Substitutions in a nanobody against a SipL SPOCS domain-containing protein

Target, a SipL SPOCS domain-containing protein from Eubacteriales: MGKKELQVPVVVGVGSEQFFIEKEIKVSPPSPPIFEIKEIKKWIEVYDVKVIPGKVIFNAYLWKNIVYKTVEHVHDDSVNGPVFHLTTKIPFGGFVTICPVEGEKVCPGDTPELIEAVVEGEIDDLQSKTIVCGVPAYEKLLEKVVVRLTFKVVRVQHVTVDEFKDKDKDKDKEKDKDKCKDYDKDYDKEKFCAKEAFPYKGRYY

Starting nanobody (numbered sequentially, like the target): QVQLQESGGGLVQPGGSLRLSCAASGSSEPILMDGWYRQPPGKQREWVATIFFNGRKHYADSVKGRFAISRDNAKNTVYLQMNDLKPEDTAVYYCNALTRIDDSWGQGTQVTVSS

Backbone model:
């Protein structure tokens, strides 16, 4: 009597991968060249996300907003100029290998969900030096970025819960394995996602 | 359903160390992923470190080499060892845990690095 059946998204796998992005960003022209970068903001937009067997493939943009100082007047020991901004996006894409939860398969038709997209490291090299009113300024920025994307993959399943009391074993929760169950479970016991060096998913032969 | 309790925060001098703990309770589901995040004063929450169920670990660049994430599966507890602390590490630190059915956050613990 106190049992309910819920349709809930259940995680069938998780995965995380790094991506390296290198891009030359042209600032000038049309804007004046960069005297000094004041602020850089970054964010990641992920789109066209699709599950394939064991992986999530995706397209993304690395968005960049650069706020920078320019040179307009130089007098005595002072440099004056307006502050400009540039907002741009750098396309990238790839795949993330998904480590299945024990007894599960990651199947087409499962739902990918982005858990996290972060910039792990960045080098911003000012490039194409020019002289403005006797002061060096830069027309380009060479962007080198390491980004990490982390996905979970979920499947809507019927989960029976005991709403009233837990007189029964919680081991009656059974993993749904009704899709992609065409392979030997012994492969699931291999630690394919074990402590191998990132970014490879194991040995090749 | 998973409840997370952080502990181990406090006031420390620059160069000092703290060890944060995050104990998980209230779920029979295995934890698939643990994370540490922090929110510095007046700033947005930022990622610090992640440990997966298979032991893989990832760190934000700002803490790499100074912080170490680890997990004691028997105690269902994740740790963040913070060494060589700097004033910019001052923040409320939150743990996060993902099970098959829950994505849960702790209440946070304050870490203050001040001379």
């Amino acid at each position: 009597m106190g049992k309910k059946e819920l349709q809930v998204p259940v995680v069938v796998g998780v995965g995380s991968e790094q991506f390296f992005i290198e891009k030359e960003i042209k600032v000038s022209p049309p804007s004046p060249p960069i005297f000094e970068i004041k602020e850089i903001k970054k964010w990641i937009e992920v789109y066209d996300v699709k599950v394939i067997p064991g992986k999530v493939i995706f397209n993304a943009y690395l968005w960049k907003n650069i706020v920078y100082k320019t040179v307009e007047h130089v007098h005595d020991d002072s440099v004056n100029g307006p502050v400009f901004h540039l907002t741009t996006k750098i396309p990238f894409g790839g795949f993330v290998t998904i480590c299945p939860v024990e007894g599960e398969k990651v199947c087409p038709g499962d739902t990918p969900e982005l858990i996290e997209a972060v910039v792990e490291g960045e080098i911003d090299d000012l490039q194409s030096k020019t002289i403005v009113c006797g002061v060096p300024a830069y027309e380009k920025l060479l962007e080198k970025v390491v980004v990490r994307l982390t996905f979970k993959v979920v499947r809507v399943q019927h989960v029976t819960v005991d709403e009233f009391k837990d007189k029964d074993k919680d081991k009656d929760k059974e993993k749904d394995k009704d899709k992609c169950k065409d392979y030997d479970k012994d492969y699931d016991k291999e630690k394919f996602c074990a402590k191998e060096a990132f970014p490879y998913k194991g040995r090749y032969y | 359903q998973v409840q997370l309790q952080e502990s181990g925060g406090g006031l420390v001098q620059p160069g000092g160390s703290l060890r944060l703990s995050c104990a998980a309770s209230g779920s029979s589901e295995p934890i698939l992923m643990d994370g540490w995040y922090r929110q510095p004063p007046g700033k947005q929450r930022e990622w610090v470190a992640t440990i997966f169920f298979n032991g893989r670990k990832h760190y934000a660049d700002s803490v790499k080499g100074r912080f170490a994430i680890s997990r004691d599966n028997a105690k269902n507890t994740v740790y963040l060892q913070m060494n060589d602390l700097k004033p910019e590490d001052t923040a409320v630190y939150y743990c996060n845990a993902l099970t098959r059915i829950d994505d849960s956050w702790g209440q946070g613990t304050q870490v203050t690095v001040s001379s």

All structures and changes in binding described here were computed, and none was checked by experiment.

Mutant 1. S28R with L98G: predicted binding deteriorated sharply versus the parent, here the starting nanobody. S28 in CDR1 had made no lasting contact, whereas L98 in CDR3 had rested against K152 on a target strand. The mutant could not be placed reliably on the target. Removing the leucine side chain was a plausible cause, although the paired substitutions could not be judged separately.

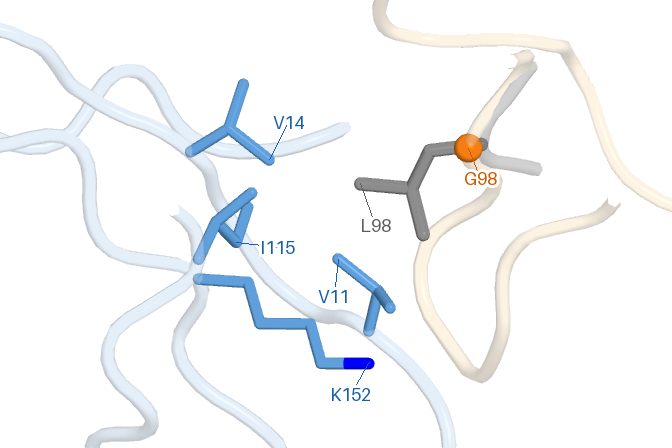
L98G near target V11, V14, I115 and K152, overlaid on the parent's pose, with the old side chain gray, the new one orange and target residues blue. In every panel, a dashed line is a polar contact in that particular model; the text counts only contacts that most of the models share.

Mutant 2. Following L98R, predicted binding to the target was greatly reduced, and no dependable binding mode emerged. Leucine can lie against the hydrocarbon stem of a lysine such as target K152. Arginine offered a stem of its own but brought a positive charge toward another positive charge, which may have been unfavorable.

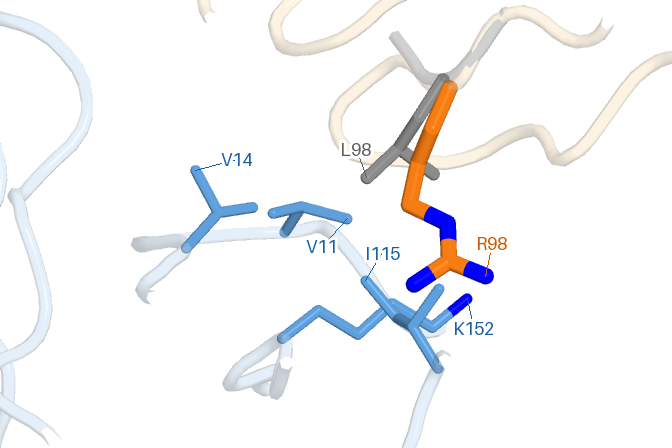
L98R overlaid on the parent's pose, with target V11, V14, I115 and K152.

Mutant 3. The nanobody with L98S was a much weaker predicted hit than the parent. Its placement was again uncertain, although serine is small and uncharged, so repulsion from target K152 could not account for every result here. What glycine, arginine and serine shared was the loss of a branched hydrophobic side chain. L98 was retained.

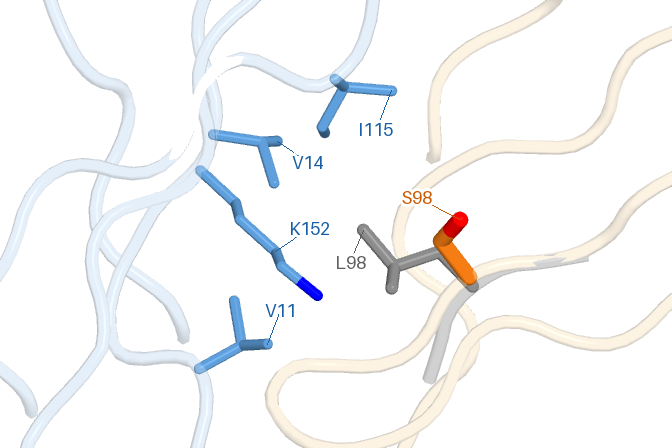
L98S overlaid on the parent's pose, with target V11, V14, I115 and K152.

Mutant 4. Once the nanobody acquired E29Q, the complex was predicted to be more stable. Neither glutamate nor glutamine at this CDR1 position touched the target consistently. The gains appeared in CDR3, where R100 added a hydrogen bond to the backbone of target V11 and a contact with target E104. Removing a negative charge may have helped indirectly, but the contacts did not show how. This mutant became the parent.

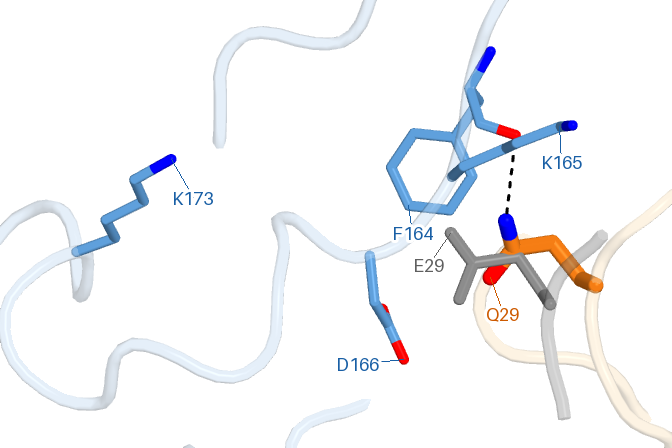
E29Q with target F164, K165, D166 and K173.

Mutant 5. Against the parent, H58Y with Y59V likely won on predicted binding. In CDR2, tyrosine 58 lay against target R148 as the histidine had, offering a broader aromatic face to the arginine. Valine 59 gave up the old tyrosine's faint contact with target E120, and nearby nanobody T50 gained contact with target E116. Neither substitution could be credited alone, and both were carried forward into the new parent.

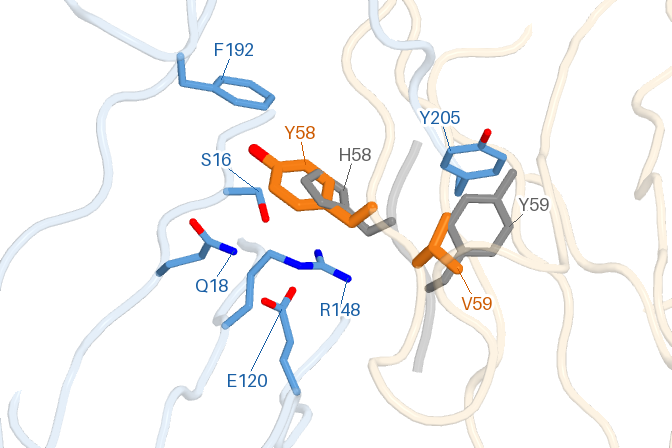
H58Y and Y59V with target S16, Q18, E120, R148, F192 and Y205.

Mutant 6. Predicted affinity following R100F, with the parent as reference, decreased steeply. R100 in CDR3 had contacted target V10 and V101, hydrogen-bonded to the backbone of target V11 and formed a salt bridge with target E104. With phenylalanine, the model found no convincing arrangement. An aromatic ring could suit the valines, but it offered neither charge nor side-chain hydrogen bonds, suggesting that this site needed both the stem and the polar tip of arginine.

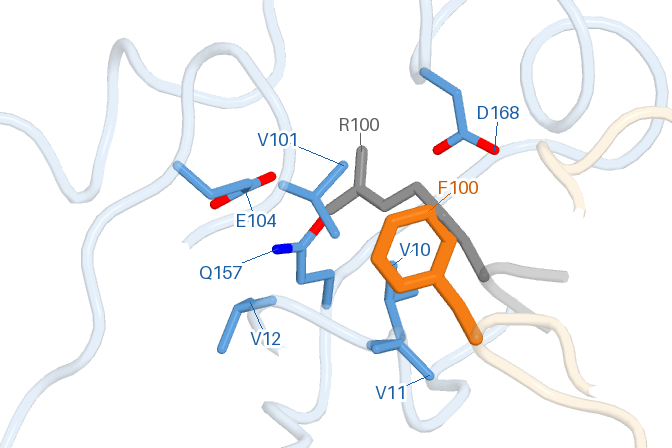
R100F overlaid on the parent's pose, with target V10, V11, V12, V101, E104, Q157 and D168.

Mutant 7. R56Q with Y58Q: modelled binding fell far below that of the parent. R56 in CDR2 had hydrogen-bonded to the backbone of target K191, F192 and A194, leaned on F192 and paired with the charge of E196. Nanobody Y58 had covered target R148. The mutant's position on the target was unresolved. Glutamine supplied neither the charge of one residue nor the ring of the other, and either loss could have mattered.

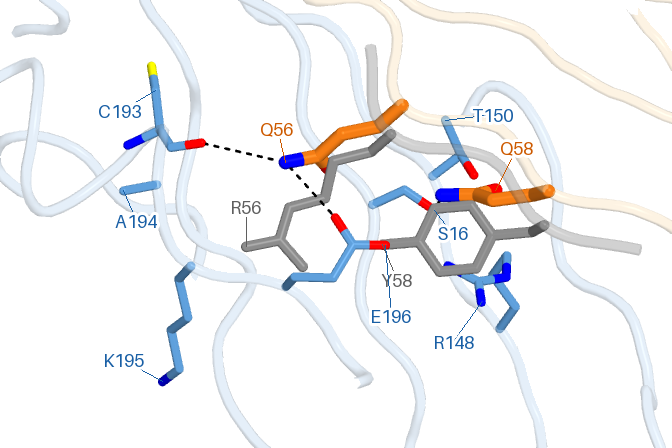
R56Q and Y58Q with target S16, R148, T150, C193, A194, K195 and E196.

Mutant 8. Following L32W, computed binding was drastically reduced. L32 in CDR1 had nestled among target V11, V14 and V101, a hydrophobic patch well matched to an aliphatic side chain. The tryptophan mutant yielded no trustworthy docking. Tryptophan is also hydrophobic, so the likelier problem was the size and shape of its rigid double ring.

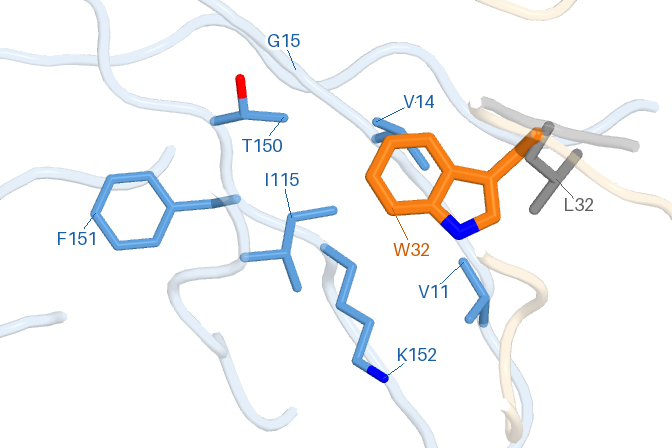
L32W overlaid on the parent's pose, with target V11, V14, G15, I115, T150, F151 and K152.

Mutant 9. The nanobody with I101G was a far weaker predicted hit than the parent. I101 in CDR3 had sat against target V10. Glycine made no persistent contact, and the nanobody adopted a different binding orientation. Besides removing a hydrophobic contact, glycine may have loosened the loop immediately beside nanobody R100.

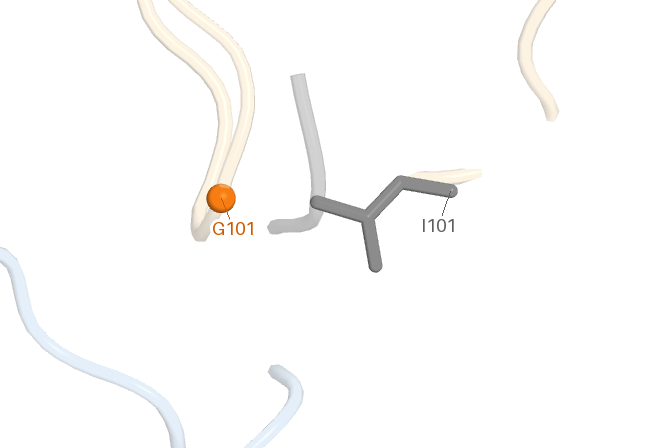
I101G, with the parent laid onto the new pose and no target residue close enough to be drawn.

Mutant 10. With T50S and F53Y in the nanobody, the complex was expected to be less stable. In CDR2, serine 50 kept the hydrogen bond to target E116 but lacked threonine's methyl group and its close fit against that residue. F53 had only grazed target V14 and C99, whereas tyrosine met target Y200. The nanobody shifted, and its M33 lost contact with target E116. The new aromatic contact apparently did not compensate, though neither substitution was tested alone.

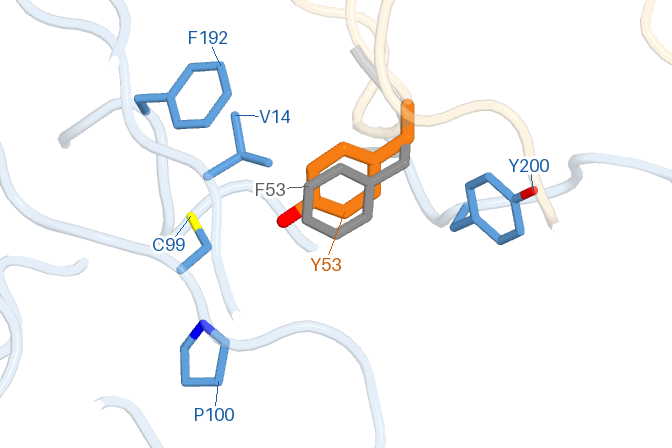
F53Y with target V14, C99, P100, F192 and Y200.

Mutant 11. Against the parent, L32M likely lost on predicted binding. Methionine reached the same target residues as leucine, V11, V14 and V101, so the contacts did not explain the decline. Its flexible, unbranched chain may have fitted less snugly. Together with the larger loss for tryptophan, this suggested that shape mattered here as well as hydrophobicity.

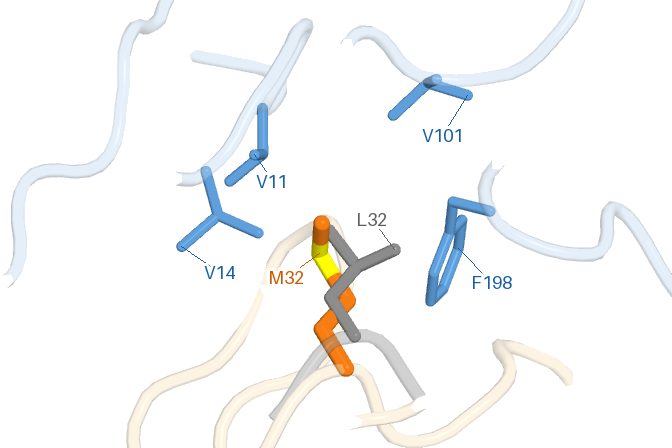
L32M with target V11, V14, V101 and F198.

Mutant 12. Modelled affinity following R56N with V59L dropped far below the parent's. The short, neutral asparagine merely brushed target K195, losing arginine's backbone hydrogen bonds and its salt bridge to target E196. Leucine 59 made a marginal contact with target E120, where valine had made no steady one. The nanobody shifted: its F53 settled against target V14, but its L32 left V14, and its M33 and W47 lost a contact and a hydrogen bond, respectively, with target E116. As in mutant 7, loss of R56 was a plausible cause that was not isolated.

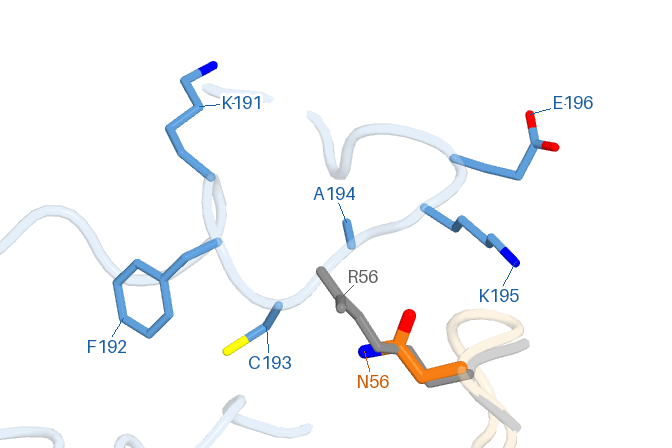
R56N with target K191, F192, C193, A194, K195 and E196.

Mutant 13. P30R: predicted binding improved over the parent. Proline at this CDR1 position had made no regular contact, while arginine just reached E102 in a target loop. No salt bridge was seen, so this light touch was an incomplete explanation. Longer-range attraction to the glutamate, or release of proline's backbone constraint, may have contributed. This mutant became the parent.

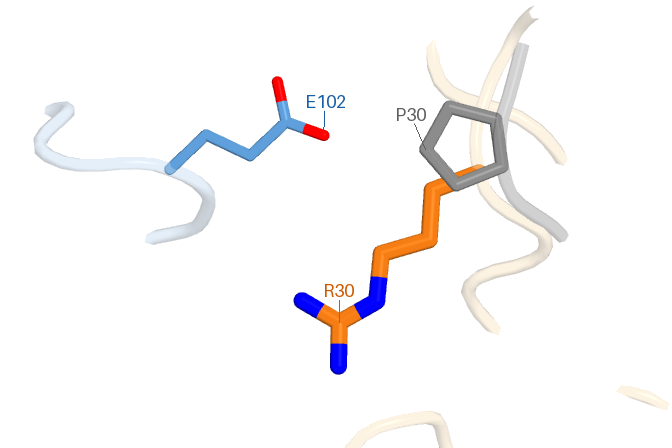
P30R with target E102.

Mutant 14. Following K57I, predicted binding was essentially unaltered. Neither lysine nor isoleucine at this CDR2 position engaged the target steadily, although it lay between nanobody R56 and Y58, which both did. Exchanging charge for hydrophobicity probably mattered little without a partner on the target. The parent was kept.

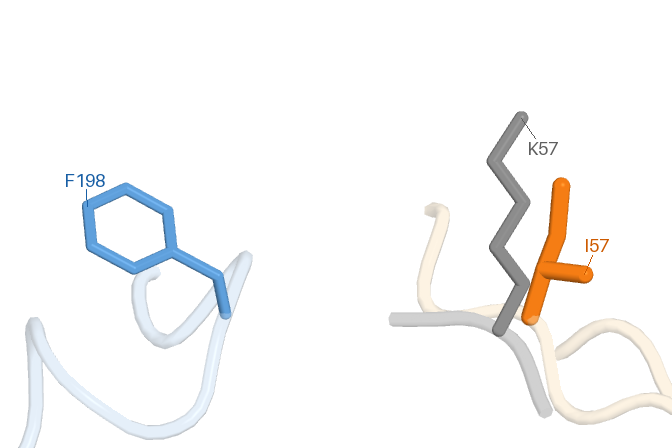
K57I with target F198.

Mutant 15. The nanobody with F52L was a comparable predicted hit to the parent. F52 in CDR2 had spanned target V14, S16, T150 and F192, while the smaller leucine only skimmed V14 and S16. Nanobody N54 and R56 lost hydrogen bonds to the backbone of target F192 and K191, respectively. In exchange, nanobody M33 met target T150, and nanobody W47 and T50 engaged target R148, the latter through a hydrogen bond. These gains and losses appeared to balance, and F52 was kept.

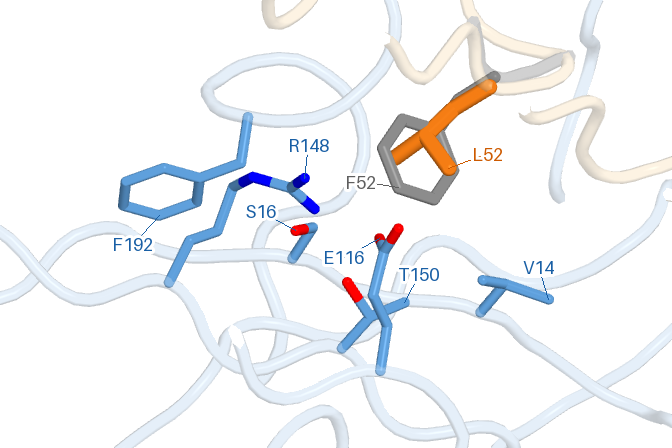
F52L with target V14, S16, E116, R148, T150 and F192.

The best design overall was mutant 13, which carried E29Q, P30R, H58Y and Y59V. It was predicted to bind far better than the starting nanobody, and its interface was modelled with confidence.

Final nanobody: QVQLQESGGGLVQPGGSLRLSCAASGSSQRILMDGWYRQPPGKQREWVATIFFNGRKYVADSVKGRFAISRDNAKNTVYLQMNDLKPEDTAVYYCNALTRIDDSWGQGTQVTVSS

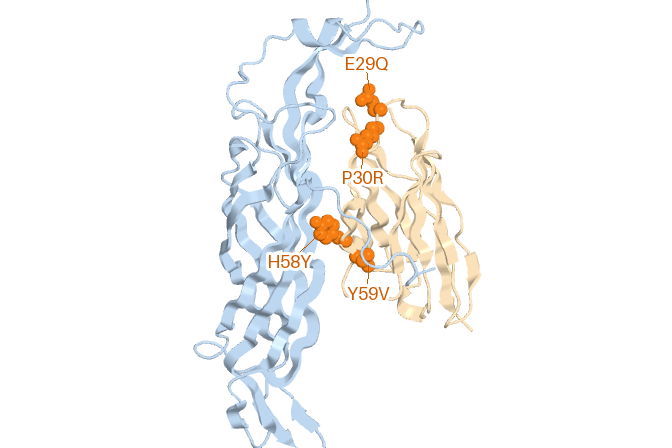
The final complex, with the target pale blue, the nanobody pale orange and the side chains that differ from the start as orange spheres.

For this target, the predictions favored branched hydrophobic side chains on the strand surface: nanobody L32 against target V11 and V14 and the neighboring loop's V101, L98 near target K152, and I101 beside target V10. They favored arginine where backbone hydrogen bonds and an acidic partner were both within reach: R100 at target V11 and E104 and, on the evidence of paired substitutions, R56 at the target's K191 to E196 segment.

The preferred model also placed an aromatic Y58 against target Q18 and R148, with nanobody T50 and framework Y37 and W47 hydrogen-bonding to target E116. Framework D61 made a backbone hydrogen bond with target E120, though these framework positions were never varied. At the edge of the interface, the predictions favored a less acidic CDR1, with glutamine at 29 and arginine at 30, while position 52 tolerated leucine and position 57 isoleucine. They argued against bulkier or unbranched replacements for L32, small or positively charged residues at 98, glycine at 101, and giving up the arginine at 100 or, less certainly, at 56.